Scientist: The target is the bacterial RsbT co-antagonist protein RsbRD N-terminal domain-containing protein.

Target sequence: MMRPSNPALLAVSATIREHRDALIAEWARWVSNRLAQAPHIRRPTVDRYLQLMVDIVIQLAGPLRRQATELWFQACEAYGVAAAARGLAAGEVVEEMQQLRELLIRHLSETVSLLPPRQSLAAVLRLNRVLDRGLAHTVVGYTDALVETLLNRRGVPIVASEPAEDEIVQRLTQLEDELARLEERTAEHSRR

Starting binder: SFFRELIRLLKAGDNKKAKKVWKDAKERFRAAIDSNDDGVEVVFAIAAGTADEIAELLEELRR

Here is the predicted structure of the unmutated complex.
């Protein structure tokens, strides 16, 4: 399979960055329309996770994409834990991640049409591959949260109970801090 | 497989062994996802099936 060129990946990253606010808003609206009766995790906390995920995806096509990939996996796993706390079924959490993929492809359609066809295809396939690996991590995190909840309700001594919103927010803050450091390094890399 | 063993242990109420089996399975999952793209589809399918089984056990506890 042809590897995408660095200019093609940078064009993808630049497009996602340009469309960032629209992507976040569209994804949040879609998720919100399906959050009918999940009061455990407040909507602003969910919206911060959606923003975090989109901002990491921008970095996945950028110059520090290896480092972004590690953060992506951690964020996807944490997203799965949060989805379990939100009371989502496994299919519903998968649906949320697949909606992000669909929105990304829709927002990239114009940019990829301006690239040489093999380069645009290679860039999209690479993005899809890292999104699929992220989804697998999301399912791991979701499953882990369910196992820990089950064991806790059975009275097995564990350090953490069913994840409370405070623990979800604490993890989110940690990931946001890691992203900020990555974004700073990306800005330094671009000045070179 | 680790997942059949995990579900068996959870259904039997052997929670300490179940916790150990799941911890080992998580580490193997993360490694497979990170190192071998050909394994990602298999890991995803198995993890999702396991999550469904555990969710059923949780619903039984809530009565």
């Amino acid at each position: 399979m042809m590897r995408p060129s660095n200019p093609a990946l940078l064009a993808v990253s630049a497009t996602i960055r340009e469309h960032r606010d629209a992507l976040i808003a569209e994804w949040a609206r879609w998720v919100s329309n399906r959050l009918a009766q999940a009061p455990h995790i407040r909507r602003p906390t969910v919206d911060r996770y959606l923003q975090l995920m989109v901002d990491i995806v921008i970095q996945l096509a950028g110059p520090l994409r290896r480092q972004a990939t590690e953060l992506w996996f951690q964020a996807c796993e944490a997203y799965g834990v949060a989805a379990a706390a939100r009371g989502l079924a496994a299919g519903e959490v998968v649906e949320e991640m697949q909606q992000l993929r669909e929105l990304l492809i829709r927002h990239l359609s114009e940019t990829v049409s301006l690239l040489p066809p093999r380069q645009s295809l290679a860039a999209v396939l690479r993005l899809n591959r890292v999104l699929d690996r992220g989804l697998a991590h999301t399912v791991v995190g979701y499953t882990d949260a369910l196992v820990e909840t089950l064991l806790n309700r059975r009275g097995v001594p564990i350090v953490a109970s069913e994840p409370a919103e405070d623990e979800i927010v604490q993890r989110l803050t940690q990931l946001e801090d890691e992203l900020a450091r990555l974004e700073e390094r990306t800005a330094e890399h671009s000045r070179r | 497989s680790f997942f059949r063993e995990l579900i068996r242990l959870l259904k039997a109420g052997d929670n300490k062994k179940a916790k150990k089996v799941w911890k080992d399975a998580k580490e193997r999952f993360r490694a497979a996802i990170d190192s071998n793209d050909d394994g990602v589809e298999v890991v995803f399918a198995i993890a999702a099936g396991t999550a469904d089984e555990i969710a059923e056990l949780l619903e039984e506890l809530r009565r």

All structures and binding outcomes here are computed predictions, untested by experiment.

What does W22K+K26V+R62E do to the starting binder, our first reference?

Colleague: Predicted binding is greatly reduced. In the reference, W22 lies against target T143 and V147 and hydrogen-bonds to D144, which also forms a salt bridge with binder K26. Losing these probably outweighs any relief of repulsion between binder R62 and target R153, but the mutant cannot be placed reliably.

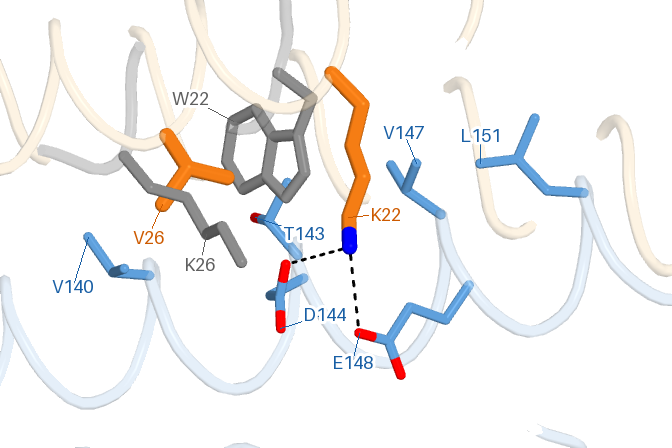
W22K+K26V near target T143, D144 and V147, with old side chains gray, new ones orange and target residues blue. In every panel, a dashed line is a polar contact in that particular model; the text goes by what most predictions agree on, which may be fewer bonds.

Scientist: And R30S+A47Y+L58F?

Colleague: The modelled interface deteriorates sharply, leaving no trustworthy binding arrangement. The edits remove R30's salt bridge to target E77 and enlarge side chains facing target V139 and L146. Any of them could be responsible.

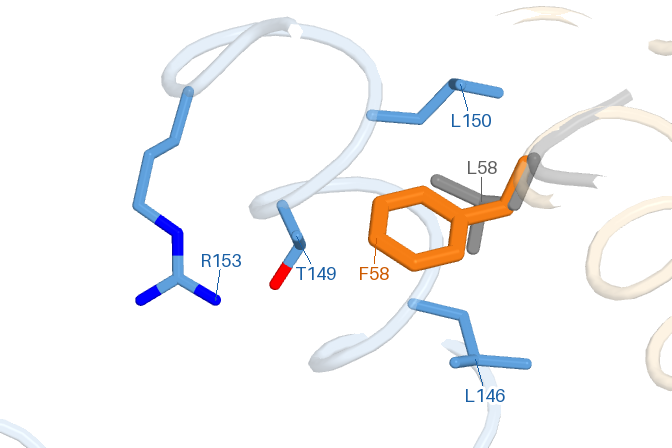
L58F beside target L146, T149, L150 and R153.

Scientist: What about V40T alone?

Colleague: Predicted binding is essentially unchanged, so the reference stays. Threonine, similar in size to valine, keeps contact with target R133 but loses D132. Binder N36 now meets R133, while binder D37 gives up its salt bridges to target R129 and R133.

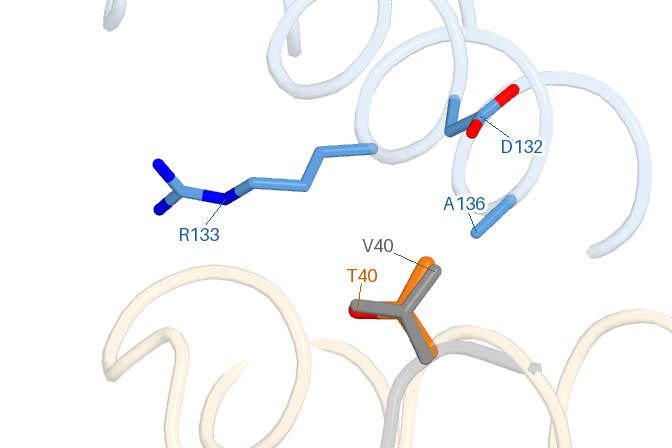
V40T beside target D132, R133 and A136.

Scientist: How does D34I+A47Y fare?

Colleague: The modelled interaction gets weaker. I34 loses aspartate's hydrogen bond to target H137 and its contact with F73. Y47 reaches target V140 as well as V139, but that extra packing apparently cannot compensate.

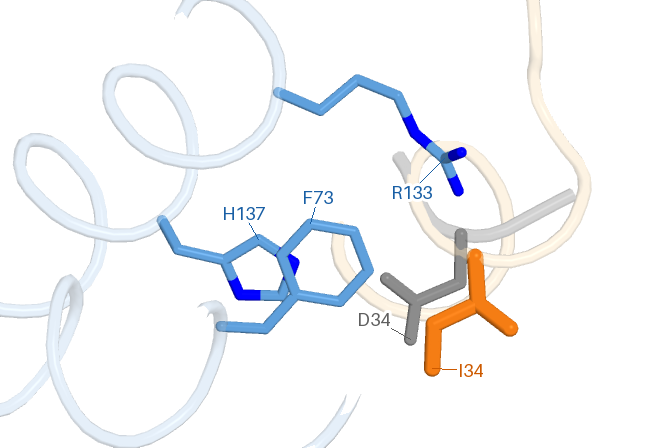
D34I with target F73, R133 and H137.

Scientist: What happens with N36S+A48Y+D52V?

Colleague: Predicted binding is improved, and this becomes the reference. On binder helix 3, A48 only grazed target V139, whereas Y48 lies against A90, G91 and V94. S36 and V52 hardly reach the target, so covering that nonpolar patch with a ring is the likeliest explanation, though no mutant isolates it.

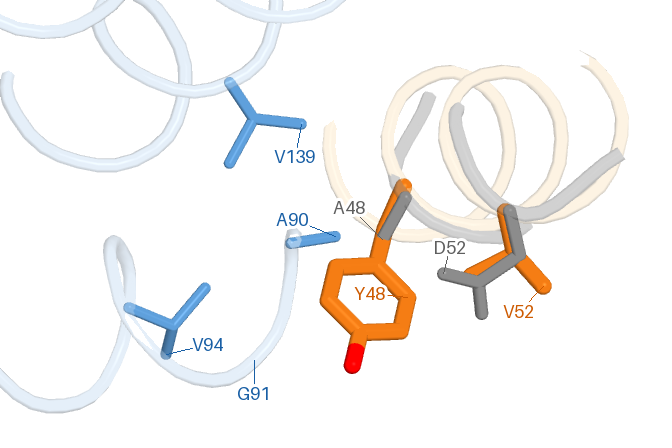
A48Y+D52V near target A90, G91, V94 and V139.

Scientist: And I33E+L58K?

Colleague: That pair is expected to hurt badly. E33 gains a salt bridge to target R133 but loses isoleucine's packing against R133 and A136, and binder D37 loses its own bridge to R133. K58 retains target L150 while releasing L146 and T149. Both sites seem to prefer hydrophobic side chains.

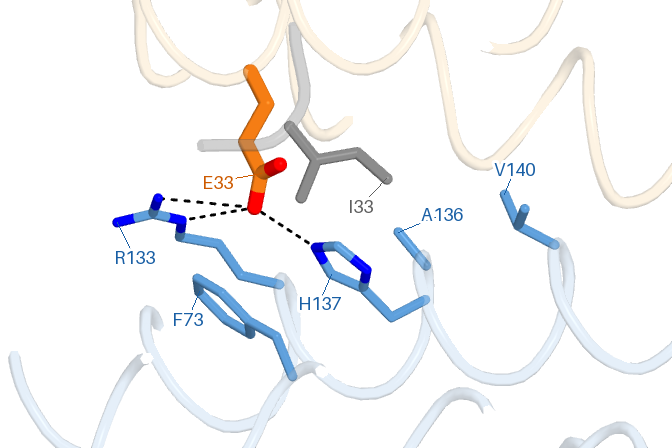
I33E among target R133, A136 and H137.

Scientist: What does N15D+F44Q do?

Colleague: It is predicted to diminish binding. F44 nestles against target V94, L135 and V139, whereas polar glutamine makes no lasting contact. D15 also loses asparagine's hydrogen bond to target R154, so both edits may contribute.

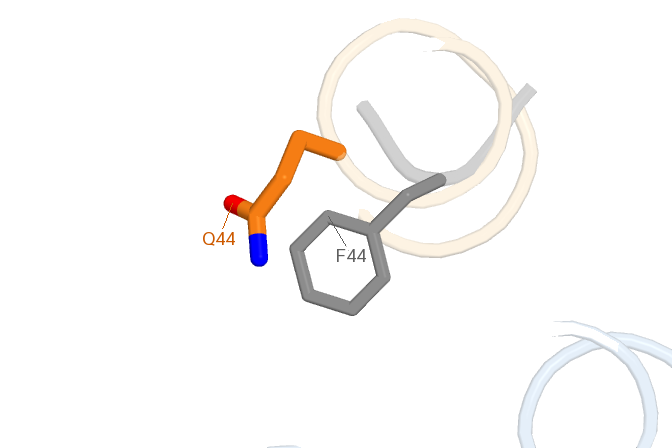
F44Q, with the old binder overlaid on the new pose.

Scientist: How about K26E+D37A?

Colleague: The modelled interaction gets much weaker, and the binder's position becomes uncertain. The reference's salt bridges to target D144 and R133 cannot form, and glutamate may repel D144. D37's bridges vanished in V40T at little apparent cost, which makes K26E the stronger suspect.

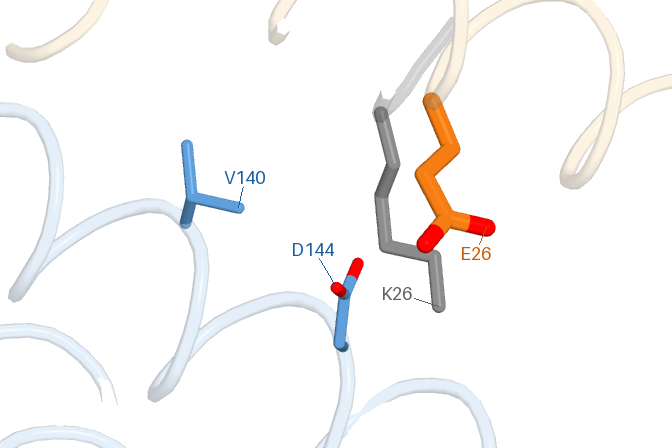
K26E near target V140 and D144.

Scientist: And F44N+V52L?

Colleague: Predicted binding is reduced. N44 hydrogen-bonds to the backbone of target A136, and L52 sits against target A90. These gains seem a poor exchange for phenylalanine's hydrophobic packing.

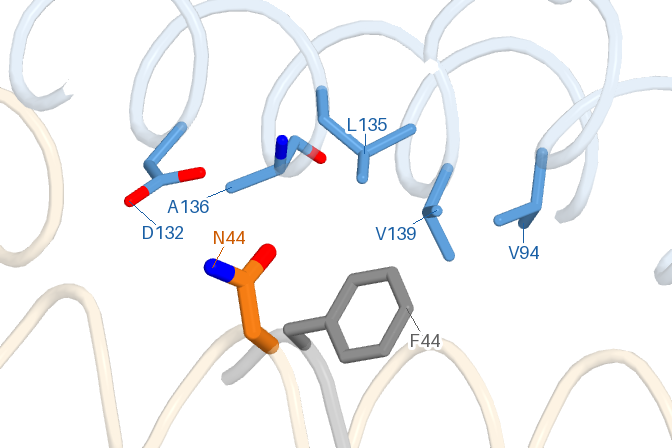
F44N with target V94, L135, A136 and V139.

Scientist: What comes of A51G?

Colleague: The modelled interface improves, and G51 joins the reference. Alanine rested against target Y142 and T143. Glycine instead makes a backbone hydrogen bond to T143, and binder A47 reaches target V140. Glycine usually costs helix stability, but dropping the methyl may let helix 3 sit closer.

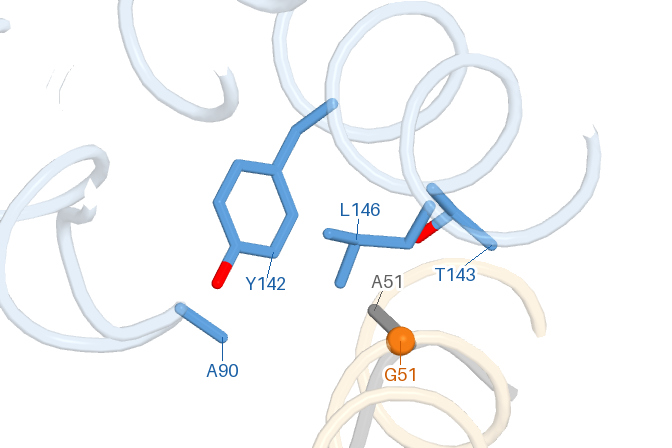
A51G beside target Y142, T143 and L146.

Scientist: What about G13Q+K19R+L61F?

Colleague: These edits are expected to hurt. R19 keeps target L151 and adds a salt bridge to E148 and a hydrogen bond to N152. F61 meets target L150 as leucine did, and loop residue Q13 has no persistent partner. The contacts do not explain the decline.

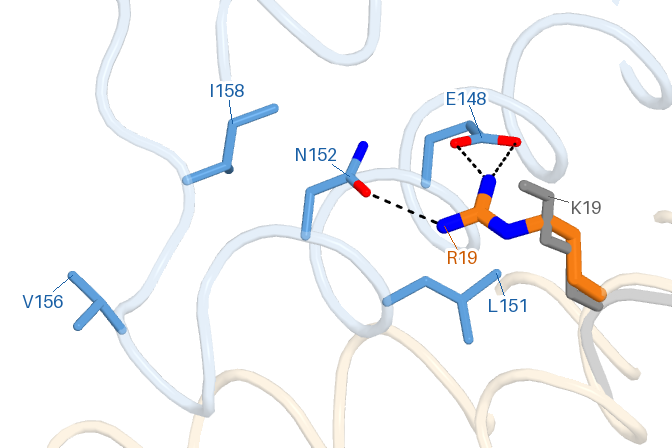
K19R near target E148, L151 and N152.

Scientist: And I33F+F44A?

Colleague: Predicted binding is sharply reduced. F33 gains target V140 but loses the packing and backbone hydrogen bond with R133. A44 touches target A136 instead of V94, L135 and V139, and binder G51 loses its hydrogen bond. An extra ring at 33 apparently cannot replace the one at 44.

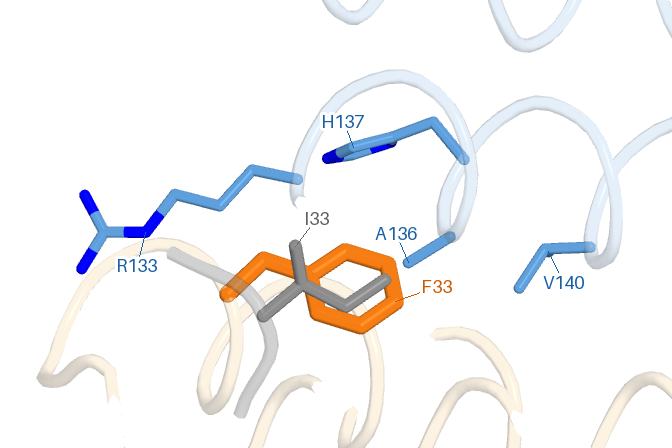
I33F among target R133, A136, H137 and V140.

Scientist: How does D24A+G51A+L58I turn out?

Colleague: The modelled interface deteriorates greatly. Restoring A51 undoes the hydrogen bond to target T143 and binder A47's contact with target V140. I58 loses target R153, while position 24 has no stable target contact either way. The reversal probably contributes, though these small contact changes hardly explain so large a drop.

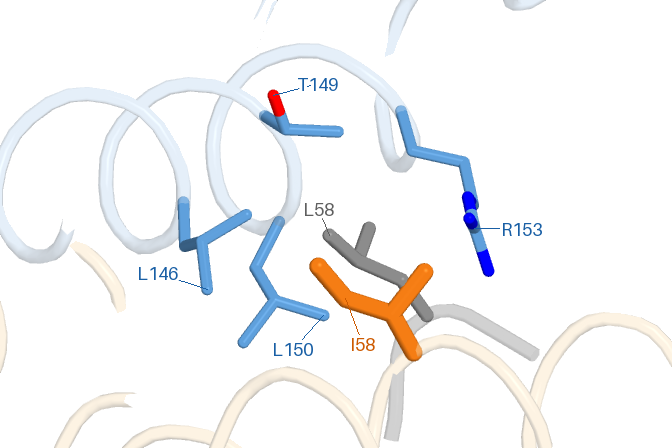
L58I beside target L146, T149, L150 and R153.

Scientist: What does L10F+A55R do?

Colleague: It is predicted to boost binding, and both edits enter the reference. On helix 1, F10 gives up a backbone hydrogen bond to target R154 but covers L151 as well as L150. A55 only brushed target L146, whereas the long R55 reaches a target loop, lying against A89 and hydrogen-bonding to the backbone of G87 and L88. Either edit or both could account for the gain.

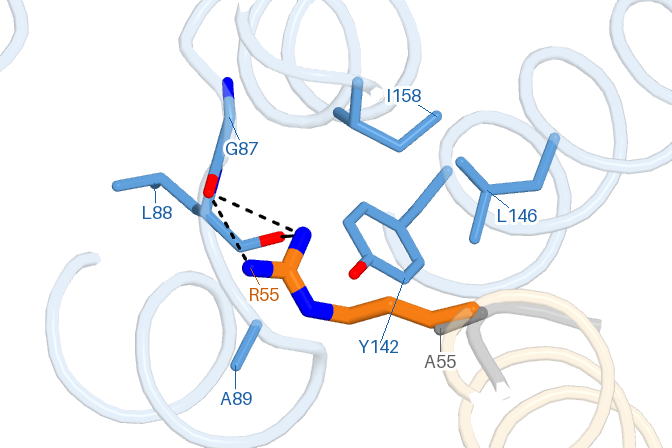
A55R near target G87, L88 and A89.

Scientist: And A18L+W22E+F44V?

Colleague: The modelled interaction gets far weaker, with no dependable placement to inspect. Two well-packed aromatic rings are removed, E22 would put negative charge beside target D144, and L18 might crowd target L151. Their effects cannot be separated.

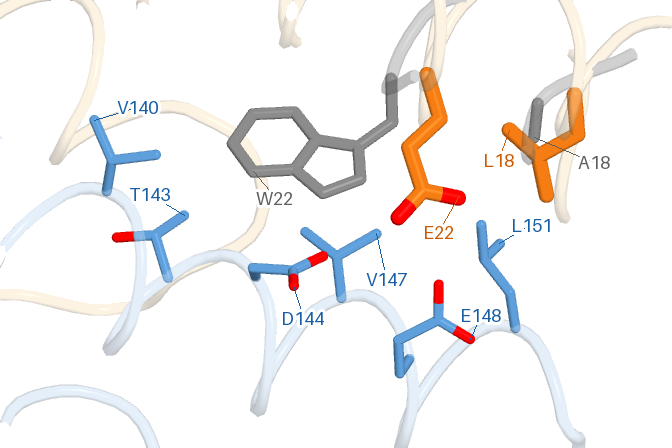
W22E+A18L near target D144, V147 and L151, with the mutant overlaid on the reference's pose.

Scientist: Which design is best overall?

Colleague: The one carrying L10F+N36S+A48Y+A51G+D52V+A55R, whose predicted binding is greatly improved over the start.

Final binder: SFFRELIRLFKAGDNKKAKKVWKDAKERFRAAIDSSDDGVEVVFAIAYGTGVEIRELLEELRR

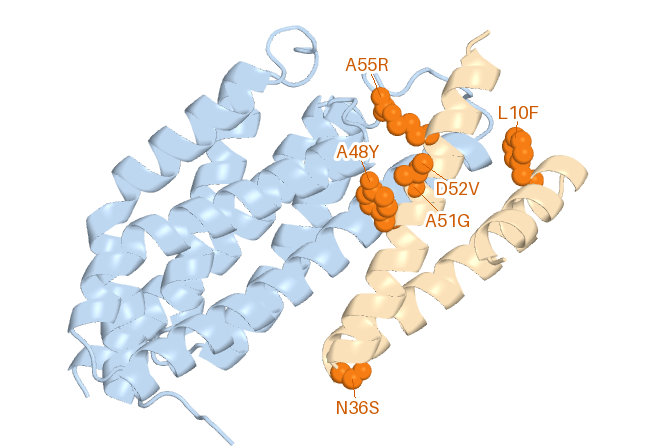
The final complex, with the target pale blue, the binder pale orange and side chains that differ from the start as orange spheres.

Scientist: So what does this target want from a binder?

Colleague: The predictions favor broad hydrophobic coverage. That means aromatic F44 and Y48 around target V94, W22 against target T143 and V147, and F10 over target L150 and L151, with aliphatic I33 by target A136 and L58 by target L146. They also favor glycine at 51, where the binder's backbone meets target T143. The preferred polar partners are K26 for target D144, R30 for target E77, D34 for target H137, and R55 for the backbone of target G87 and L88.

They argue against small or polar residues at 44, charges at 33 and 58, and acids facing target D144, although these lessons come from combined edits. An added salt bridge or hydrogen bond does not guarantee better predicted binding, especially when hydrophobic packing is lost in exchange.